Substitutions in a minibinder against a methyltransferase

The target is a methyltransferase from Amycolatopsis keratiniphila.

Target sequence: MAASLVGVDNSAPMLQVFRRKGVPGNVTLVEADFRDPLPFRMSFDVAYSALGSFAYCATKEELVAALAGVADRVSPGSPLCFEYYSAETYRMLLRSGGFTISSSSGNPVSIELAQPSGGDVMTMRTTTSTEAGAVTLDENVLLLGPDELADGLRRAGWELSESHIQRGHPFDWFMARKKQ

Starting binder sequence: MSEKEKEFEDFVKNPKKPDDEEDLKKLLRFFKNIIFFINFKDKTVKNLKEIRKEVLKIIKEIFLDEIKQ

Structure prediction before any mutation:
């Protein structure tokens, strides 16, 4: 085995589905919310966050606290690699009010986007239309540009090393290193 | 069980082997708030250009290609 891995997610049902399939001996799945103090003290070589998980913090201050908590679990100089909702892409999509895609089942999925005046939070309403009816999920996304992310990282004990801005893509990705 | 949980369960039972980053991201959307902490067996992996690729490869191997039960 090339690595050991701890996965932290707050969805017990999703973790349980994967556990029923079988979890390799080098993998530990922990039910926890990264916005809260993490329930372990091990030091790791790398932290990785996919698909903009940090953008589900309610405020920049909550994001800074979460990033500091992640920093406590890696060695000095170790990287954090993460994806974040692309502010450039979503500000363009906000002008259109949203977009439509197809699910893996071929059902239409509409995404309605709005941003209340004076705030950083984008609301996202996802509606999937099936023959049985429509299912709607409402989400709040903290929409921060690269300069605002760099500031939050600095406040949380990280130094931003790389920014990869993916024009037209839903996510940008970034590399930061823990200070010291 | 929600529709998302049923979709994830079906995907796990009959995985299409993801061949690239996009297929892995389809899997990871089921873990919306997931963070991974990783220790490498070979500590010589230090190149930032390669770290993201290596991390995604490890996650894919653990979750899709290398899980043996």
């Amino acid at each position: 085995m090339a690595a050991s891995l701890v996965g932290v997610d707050n969805s017990a049902p999703m973790l349980q589905v994967f556990r029923r399939k079988g979890v390799p001996g080098n993998v530990t799945l922990v039910e926890a919310d990264f916005r809260d103090p993490l329930p372990f003290r091990m030091s790791f070589d790398v932290a990785y966050s996919a698909l903009g998980s940090f953008a589900y913090c309610a405020t920049k201050e909550e994001l800074v606290a979460a990033l500091a908590g992640v920093a406590d679990r890696v060695s000095p100089g170790s990287p954090l690699c993460f994806e974040y909702y692309s502010a450039e892409t979503y500000r363009m999509l906000l002008r259109s009010g949203g977009f439509t895609i197809s699910s893996s089942s071929g059902n239409p999925v509409s995404i309605e986007l709005a941003q209340p005046s004076g705030g950083d939070v984008m609301t996202m309403r996802t509606t999937t239309s099936t023959e049985a009816g429509a299912v709607t999920l409402d989400e709040n996304v903290l929409l921060l540009g690269p300069d605002e992310l760099a500031d939050g990282l600095r406040r949380a004990g990280w130094e931003l090393s790389e920014s990869h801005i993916q024009r037209g893509h839903p996510f940008d990705w970034f590399m930061a290193r823990k200070k010291q | 069980m929600s529709e998302k949980e049923k979709e994830f369960e079906d995907f796990v039972k009959n995985p299409k082997k993801p061949d690239d980053e996009e297929d892995l991201k389809k899997l990871l959307r089921f873990f919306k708030n997931i963070i991974f902490f990783i220790n490498f067996k070979d500590k010589t992996v230090k190149n930032l250009k390669e770290i993201r690729k290596e991390v995604l490869k490890i996650i894919k191997e653990i979750f899709l290609d290398e899980i043996k039960q």

All structures and outcomes here come from computational prediction, not from measurement.

1. Problem: How does the binder fare with K32M in a loop and I51L in helix 3? Solution: Predicted binding is greatly reduced, so the starting design remains the reference, meaning the best design so far. Binder Lys32 had a salt bridge to target Glu139 and rested on Tyr56, while binder Ile51 lay against target Val46, Pro79 and Met175. The variant cannot be placed reliably on the target, so its contacts cannot show which substitution is responsible.

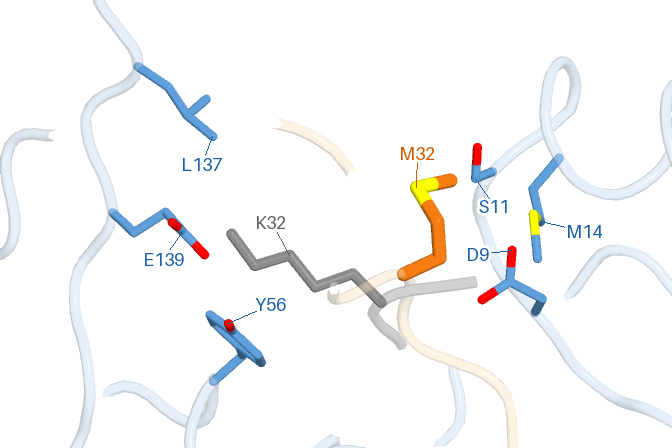
K32M is shown near target Tyr56 and Glu139, with the old side chain gray, the new one orange and target residues blue. In every panel, a dashed line is a polar contact in that particular model; a bond that most other predictions lack is treated as absent in the text.

2. Problem: What happens when K32D is paired with F37V in the binder's strand? Solution: Predicted binding improves, and both substitutions enter the reference. Asp32 gives up the salt bridge, touches target Ser11 and shifts its backbone hydrogen bond from target Ser53 to Asp9. Val37 keeps the backbone pairing with target Val6 but no longer reaches Val8, Leu38, Val70 or Arg73. Elsewhere, binder Leu48 gains contacts, and a repulsion between binder Glu21 and target Glu83 disappears. This variant alone cannot credit either substitution.

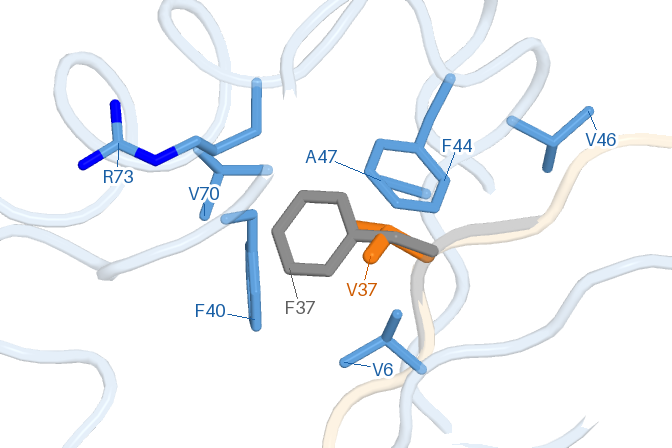
F37V is shown with target Val6, Phe40, Phe44, Ala47, Val70 and Arg73.

3. Problem: What does K43A do in the loop after the strand? Solution: It sharply reduces predicted binding and is dropped. Binder Lys43 lay against target Asp45 and formed a salt bridge with it. Alanine lacks both the reach and the charge, a plausible cause, although the modelled complex is too uncertain to inspect.

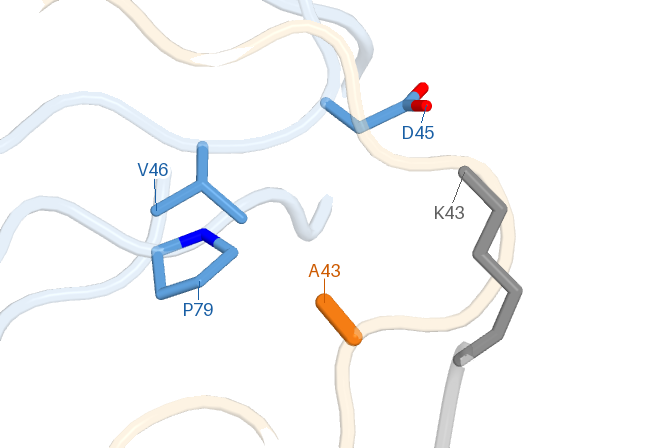
K43A is shown with target Asp45, Val46 and Pro79.

4. Problem: How does N47S, just before helix 3, compare with the reference? Solution: Predicted binding is improved, and Ser47 is carried forward. Both asparagine and the smaller serine only graze target Glu162 and Met175. Binder Asp32 gains a contact with target Asn10 while binder Ile62 loses one with target Leu5, which offers no clear explanation.

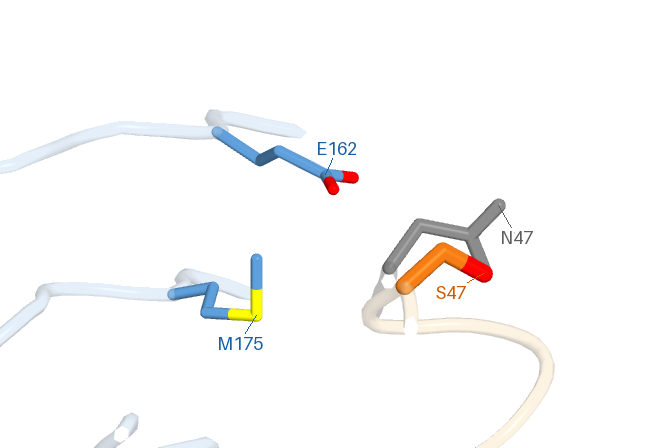
N47S is shown with target Glu162 and Met175.

5. Problem: What follows from V37F, which restores the strand's original residue? Solution: Predicted binding improves, making this the reference. Phe37 retains contact with target Phe40, Phe44 and Ala47 and again reaches Val8, Leu38, Val70 and Arg73. The ring probably fills this largely hydrophobic pocket better than valine does, which suggests that K32D drove the gain in variant 2.

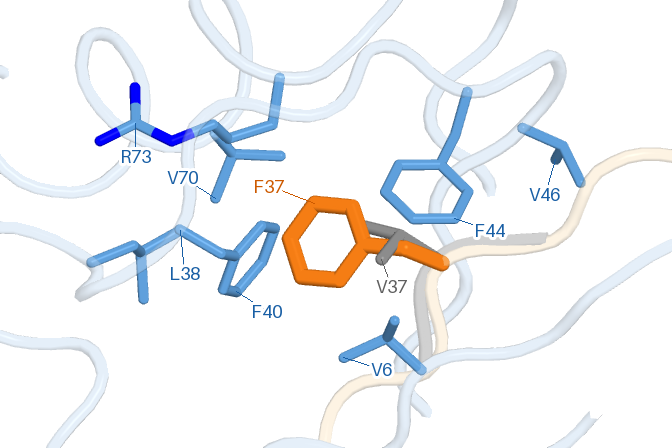
V37F is shown among target Leu38, Phe40, Phe44, Val70 and Arg73.

6. Problem: What is the effect of T44I in the loop after the strand? Solution: Predicted binding is much reduced, so Thr44 stays. Neither the polar threonine nor the hydrophobic isoleucine holds a lasting contact with the target. The effect may be indirect, since binder Asn33 loses its hydrogen bond to target Ser53 and binder Asp32 no longer rests on target Asn10.

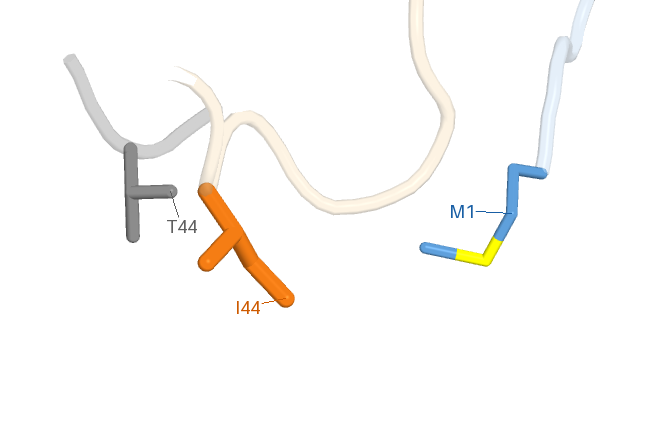
T44I is shown with target Met1.

7. Problem: How do E21S in helix 2 and R52L in helix 3 fare together? Solution: The pair strongly reduces predicted binding and is set aside. Ser21 loses the glutamate's contact with target Trp173. Leu52 touches that tryptophan, as arginine did, and adds target Tyr48, while the hydrogen bond from binder Asn33 to target Ser53 is lost. The extra hydrophobic contact apparently does not compensate, but the two substitutions cannot be separated.

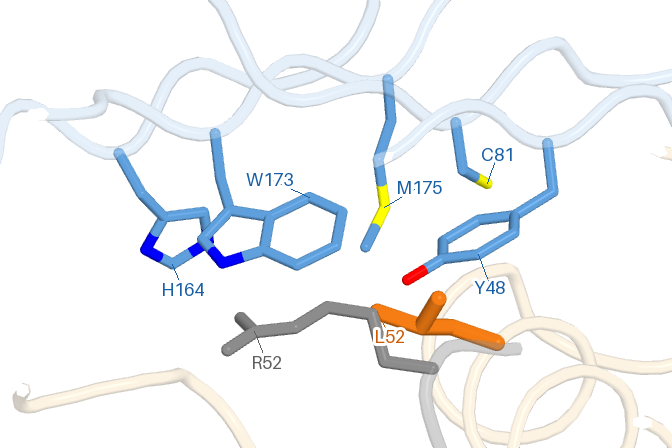
R52L is shown with target Tyr48, Cys81 and Trp173.

8. Problem: What comes of the adjacent helix 3 substitutions E54L and V55I? Solution: There is a large reduction in predicted binding, and the reference stands. Leu54 reaches target Met1, where glutamate had no stable partner, and Ile55 keeps valine's contact with target Tyr48. Elsewhere, binder Arg29 and Phe31 lose touch with target Leu51 and Leu15, respectively. The helix may sit differently, though which substitution would cause that is unclear.

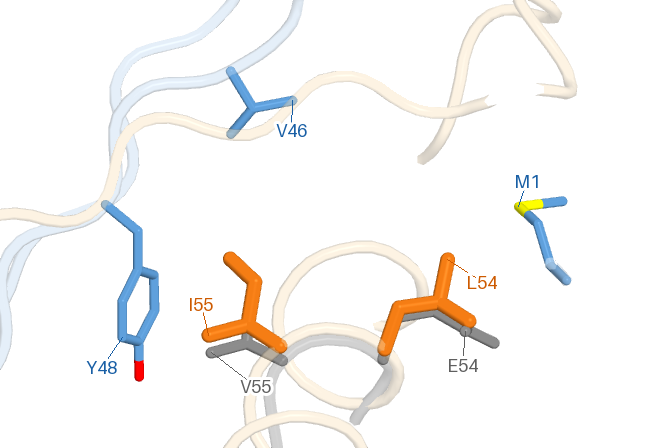
V55I and E54L are shown with target Met1, Val46 and Tyr48.

9. Problem: What do E21K in helix 2 and F31W in the following loop do? Solution: Predicted binding is greatly reduced, and neither is kept. Binder Phe31 nestled against target Asp9, Met14 and Leu15, whereas Trp31 meets Phe18 instead. Lys21 loses the contact with target Trp173, and binder Lys25 loses its salt bridge to target Glu83. The larger ring may fit poorly, but the charge reversal could also contribute.

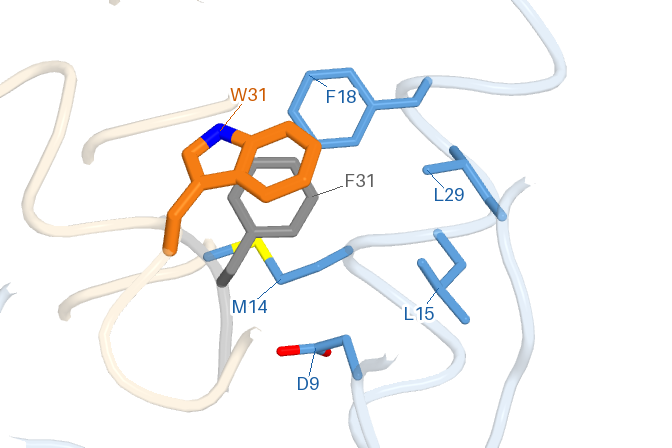
F31W is shown with target Asp9, Met14, Leu15 and Phe18.

10. Problem: How does the binder respond to F40L at the end of its strand? Solution: Predicted binding is essentially unchanged, and the reference keeps Phe40. Leucine preserves both the backbone hydrogen bond to target Asp45 and the contact with Val46, so an aromatic ring seems dispensable here.

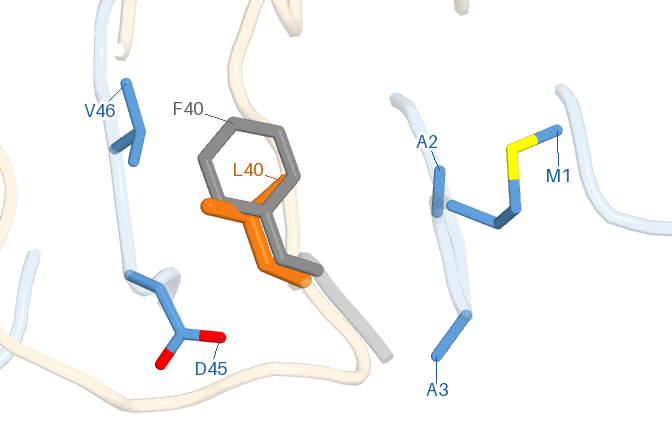
F40L is shown with target Met1, Asp45 and Val46.

11. Problem: What results from V12L in helix 1 and D65Y in the C-terminal loop? Solution: Together they improve predicted binding and join the reference. Val12 touched only target Lys21, while the longer leucine also reaches Val17 and Phe18. Tyr65 keeps the backbone hydrogen bond to target Lys21 and adds packing against Gly22, Val23 and Pro24. Both cover more nonpolar surface, so either or both may account for the gain.

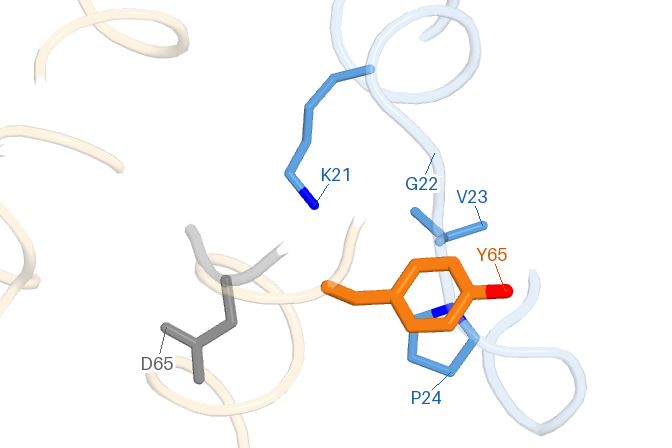
D65Y is shown with target Lys21, Gly22, Val23 and Pro24, with the old binder superimposed on the new pose.

12. Problem: How do E21R and L27W, both in helix 2, affect the design? Solution: Predicted binding is sharply reduced, so both are discarded. Binder Glu21 only brushed target Tyr48 and Trp173, as binder Leu27 did target Phe18, and neither replacement finds a steady partner. Binder Leu12 loses target Phe18, and binder Asp32 comes near the like-charged target Asp9, hinting that the bulkier residues disturb the fit indirectly.

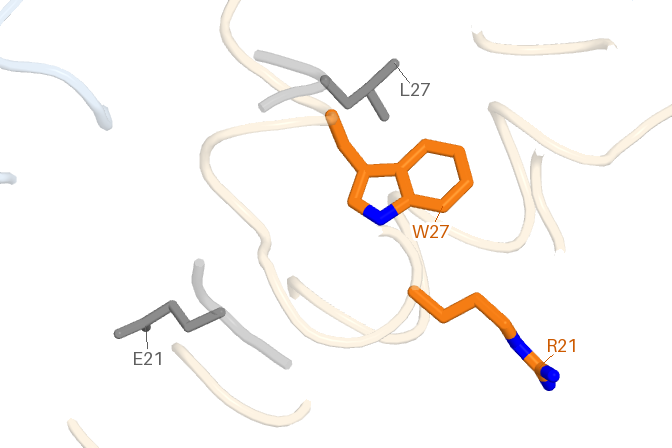
E21R and L27W are shown with the old binder superimposed on the new pose and no target residue near enough to draw.

13. Problem: What does K25L do in helix 2? Solution: It reduces predicted binding, and Lys25 is retained. The lysine lay along target Leu51 and formed a salt bridge with Glu83, and the shorter, uncharged leucine does neither. That loss is the likely cause, although the salt bridge from binder Glu9 to target Arg20 also disappears.

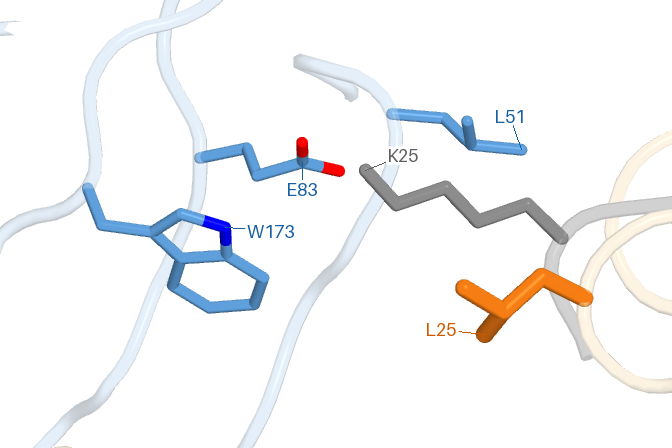
K25L is shown with target Leu51, Glu83 and Trp173.

14. Problem: What happens when F40L is combined with E66I in the C-terminal loop? Solution: Predicted binding is reduced, leaving the reference as it is. Leu40 again preserves the contacts with target Asp45 and Val46. Ile66 settles against target Phe18 and Lys21, where glutamate only skimmed Lys21, but binder Ile62 loses its own contact with that phenylalanine. Because F40L was neutral in an earlier reference, E66I is the likelier cause.

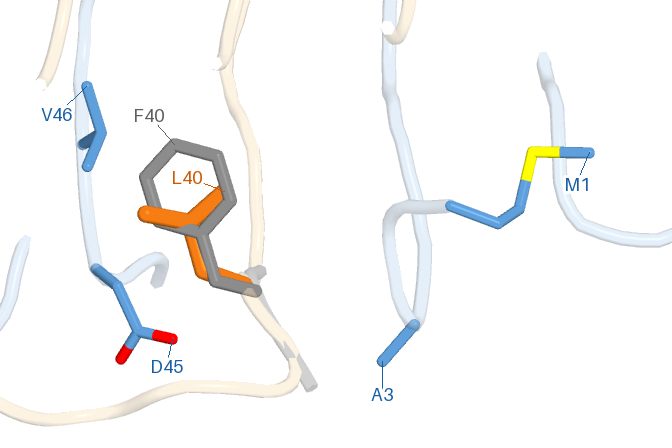
F40L is shown with target Met1, Ala3, Asp45 and Val46.

15. Problem: How does E66I fare alongside I51L in helix 3? Solution: This variant has reduced predicted binding and is not adopted. Leu51 keeps target Val46 and Pro79 but loses Cys81, perhaps because it branches differently from isoleucine. Ile66 spreads over target Phe18, Lys21, Val23 and Pro24, while binder Lys46 loses its backbone hydrogen bond to target Arg177. Neither substitution has been tested alone, so the cause remains open.

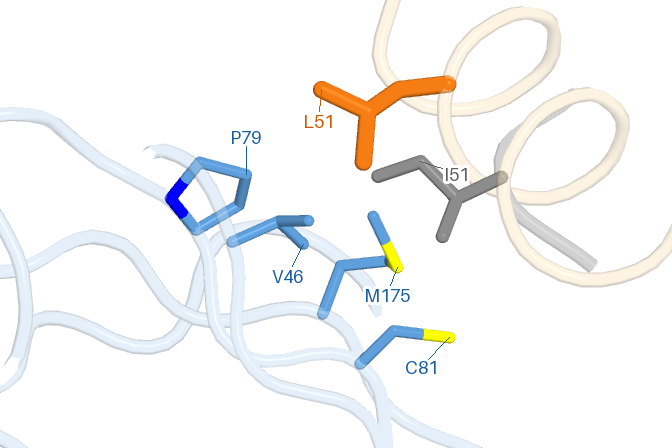
I51L is shown with target Val46, Pro79, Cys81 and Met175.

16. Problem: What is the effect of E21D with K25L in helix 2? Solution: Predicted binding is reduced, and the reference holds. Asp21 loses the glutamate's faint contact with target Tyr48 and Trp173, which Leu25 now grazes. As in variant 13, the lysine's contacts with target Leu51 and Glu83 are gone, which may be enough to explain the result.

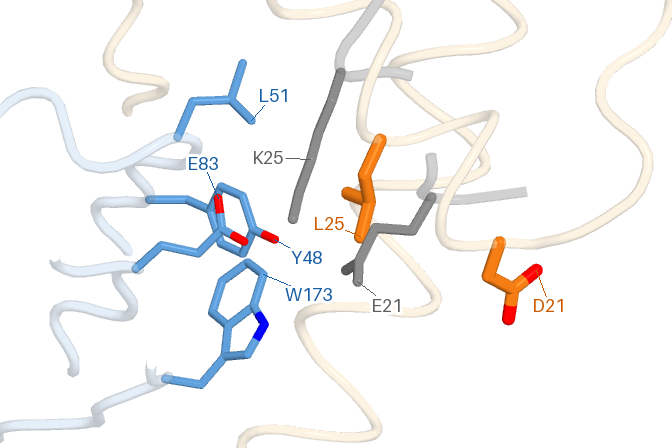
K25L and E21D are shown with target Tyr48, Leu51, Glu83 and Trp173.

The best design overall is variant 11, which carries V12L, K32D, N47S and D65Y. Its interface is modelled with confidence, and its predicted binding is greatly improved over the start.

Final binder sequence: MSEKEKEFEDFLKNPKKPDDEEDLKKLLRFFDNIIFFINFKDKTVKSLKEIRKEVLKIIKEIFLYEIKQ

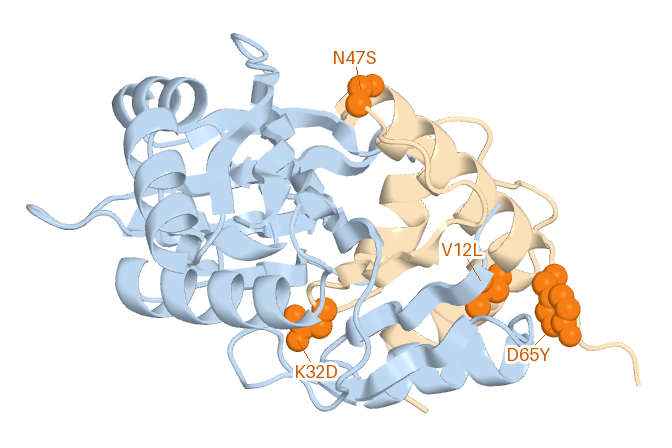
The final complex is shown with the target pale blue, the binder pale orange and the side chains that differ from the start as orange spheres.

For this target, the predictions favor a binder strand, residues 35 to 40, whose backbone pairs with the target's strands, with Phe37 filling the hydrophobic pocket. Binder position 40 appears to accept phenylalanine or leucine. Lysines at binder positions 25 and 43 are favored opposite target Glu83 and Asp45, as are serine at 47 and probably aspartate at 32. Binder Leu12 and Tyr65, tested only together, extend the packing over the target surface from Val17 to Pro24.

The predictions also favor keeping binder Phe31, Ile51, Arg52 and Val55, though that evidence comes from paired substitutions. They argue against removing the salt bridges of Lys25 or Lys43, and against adding hydrophobic residues indiscriminately: every variant that does so at binder position 27, 44, 54 or 66 has reduced predicted binding, even when new contacts form.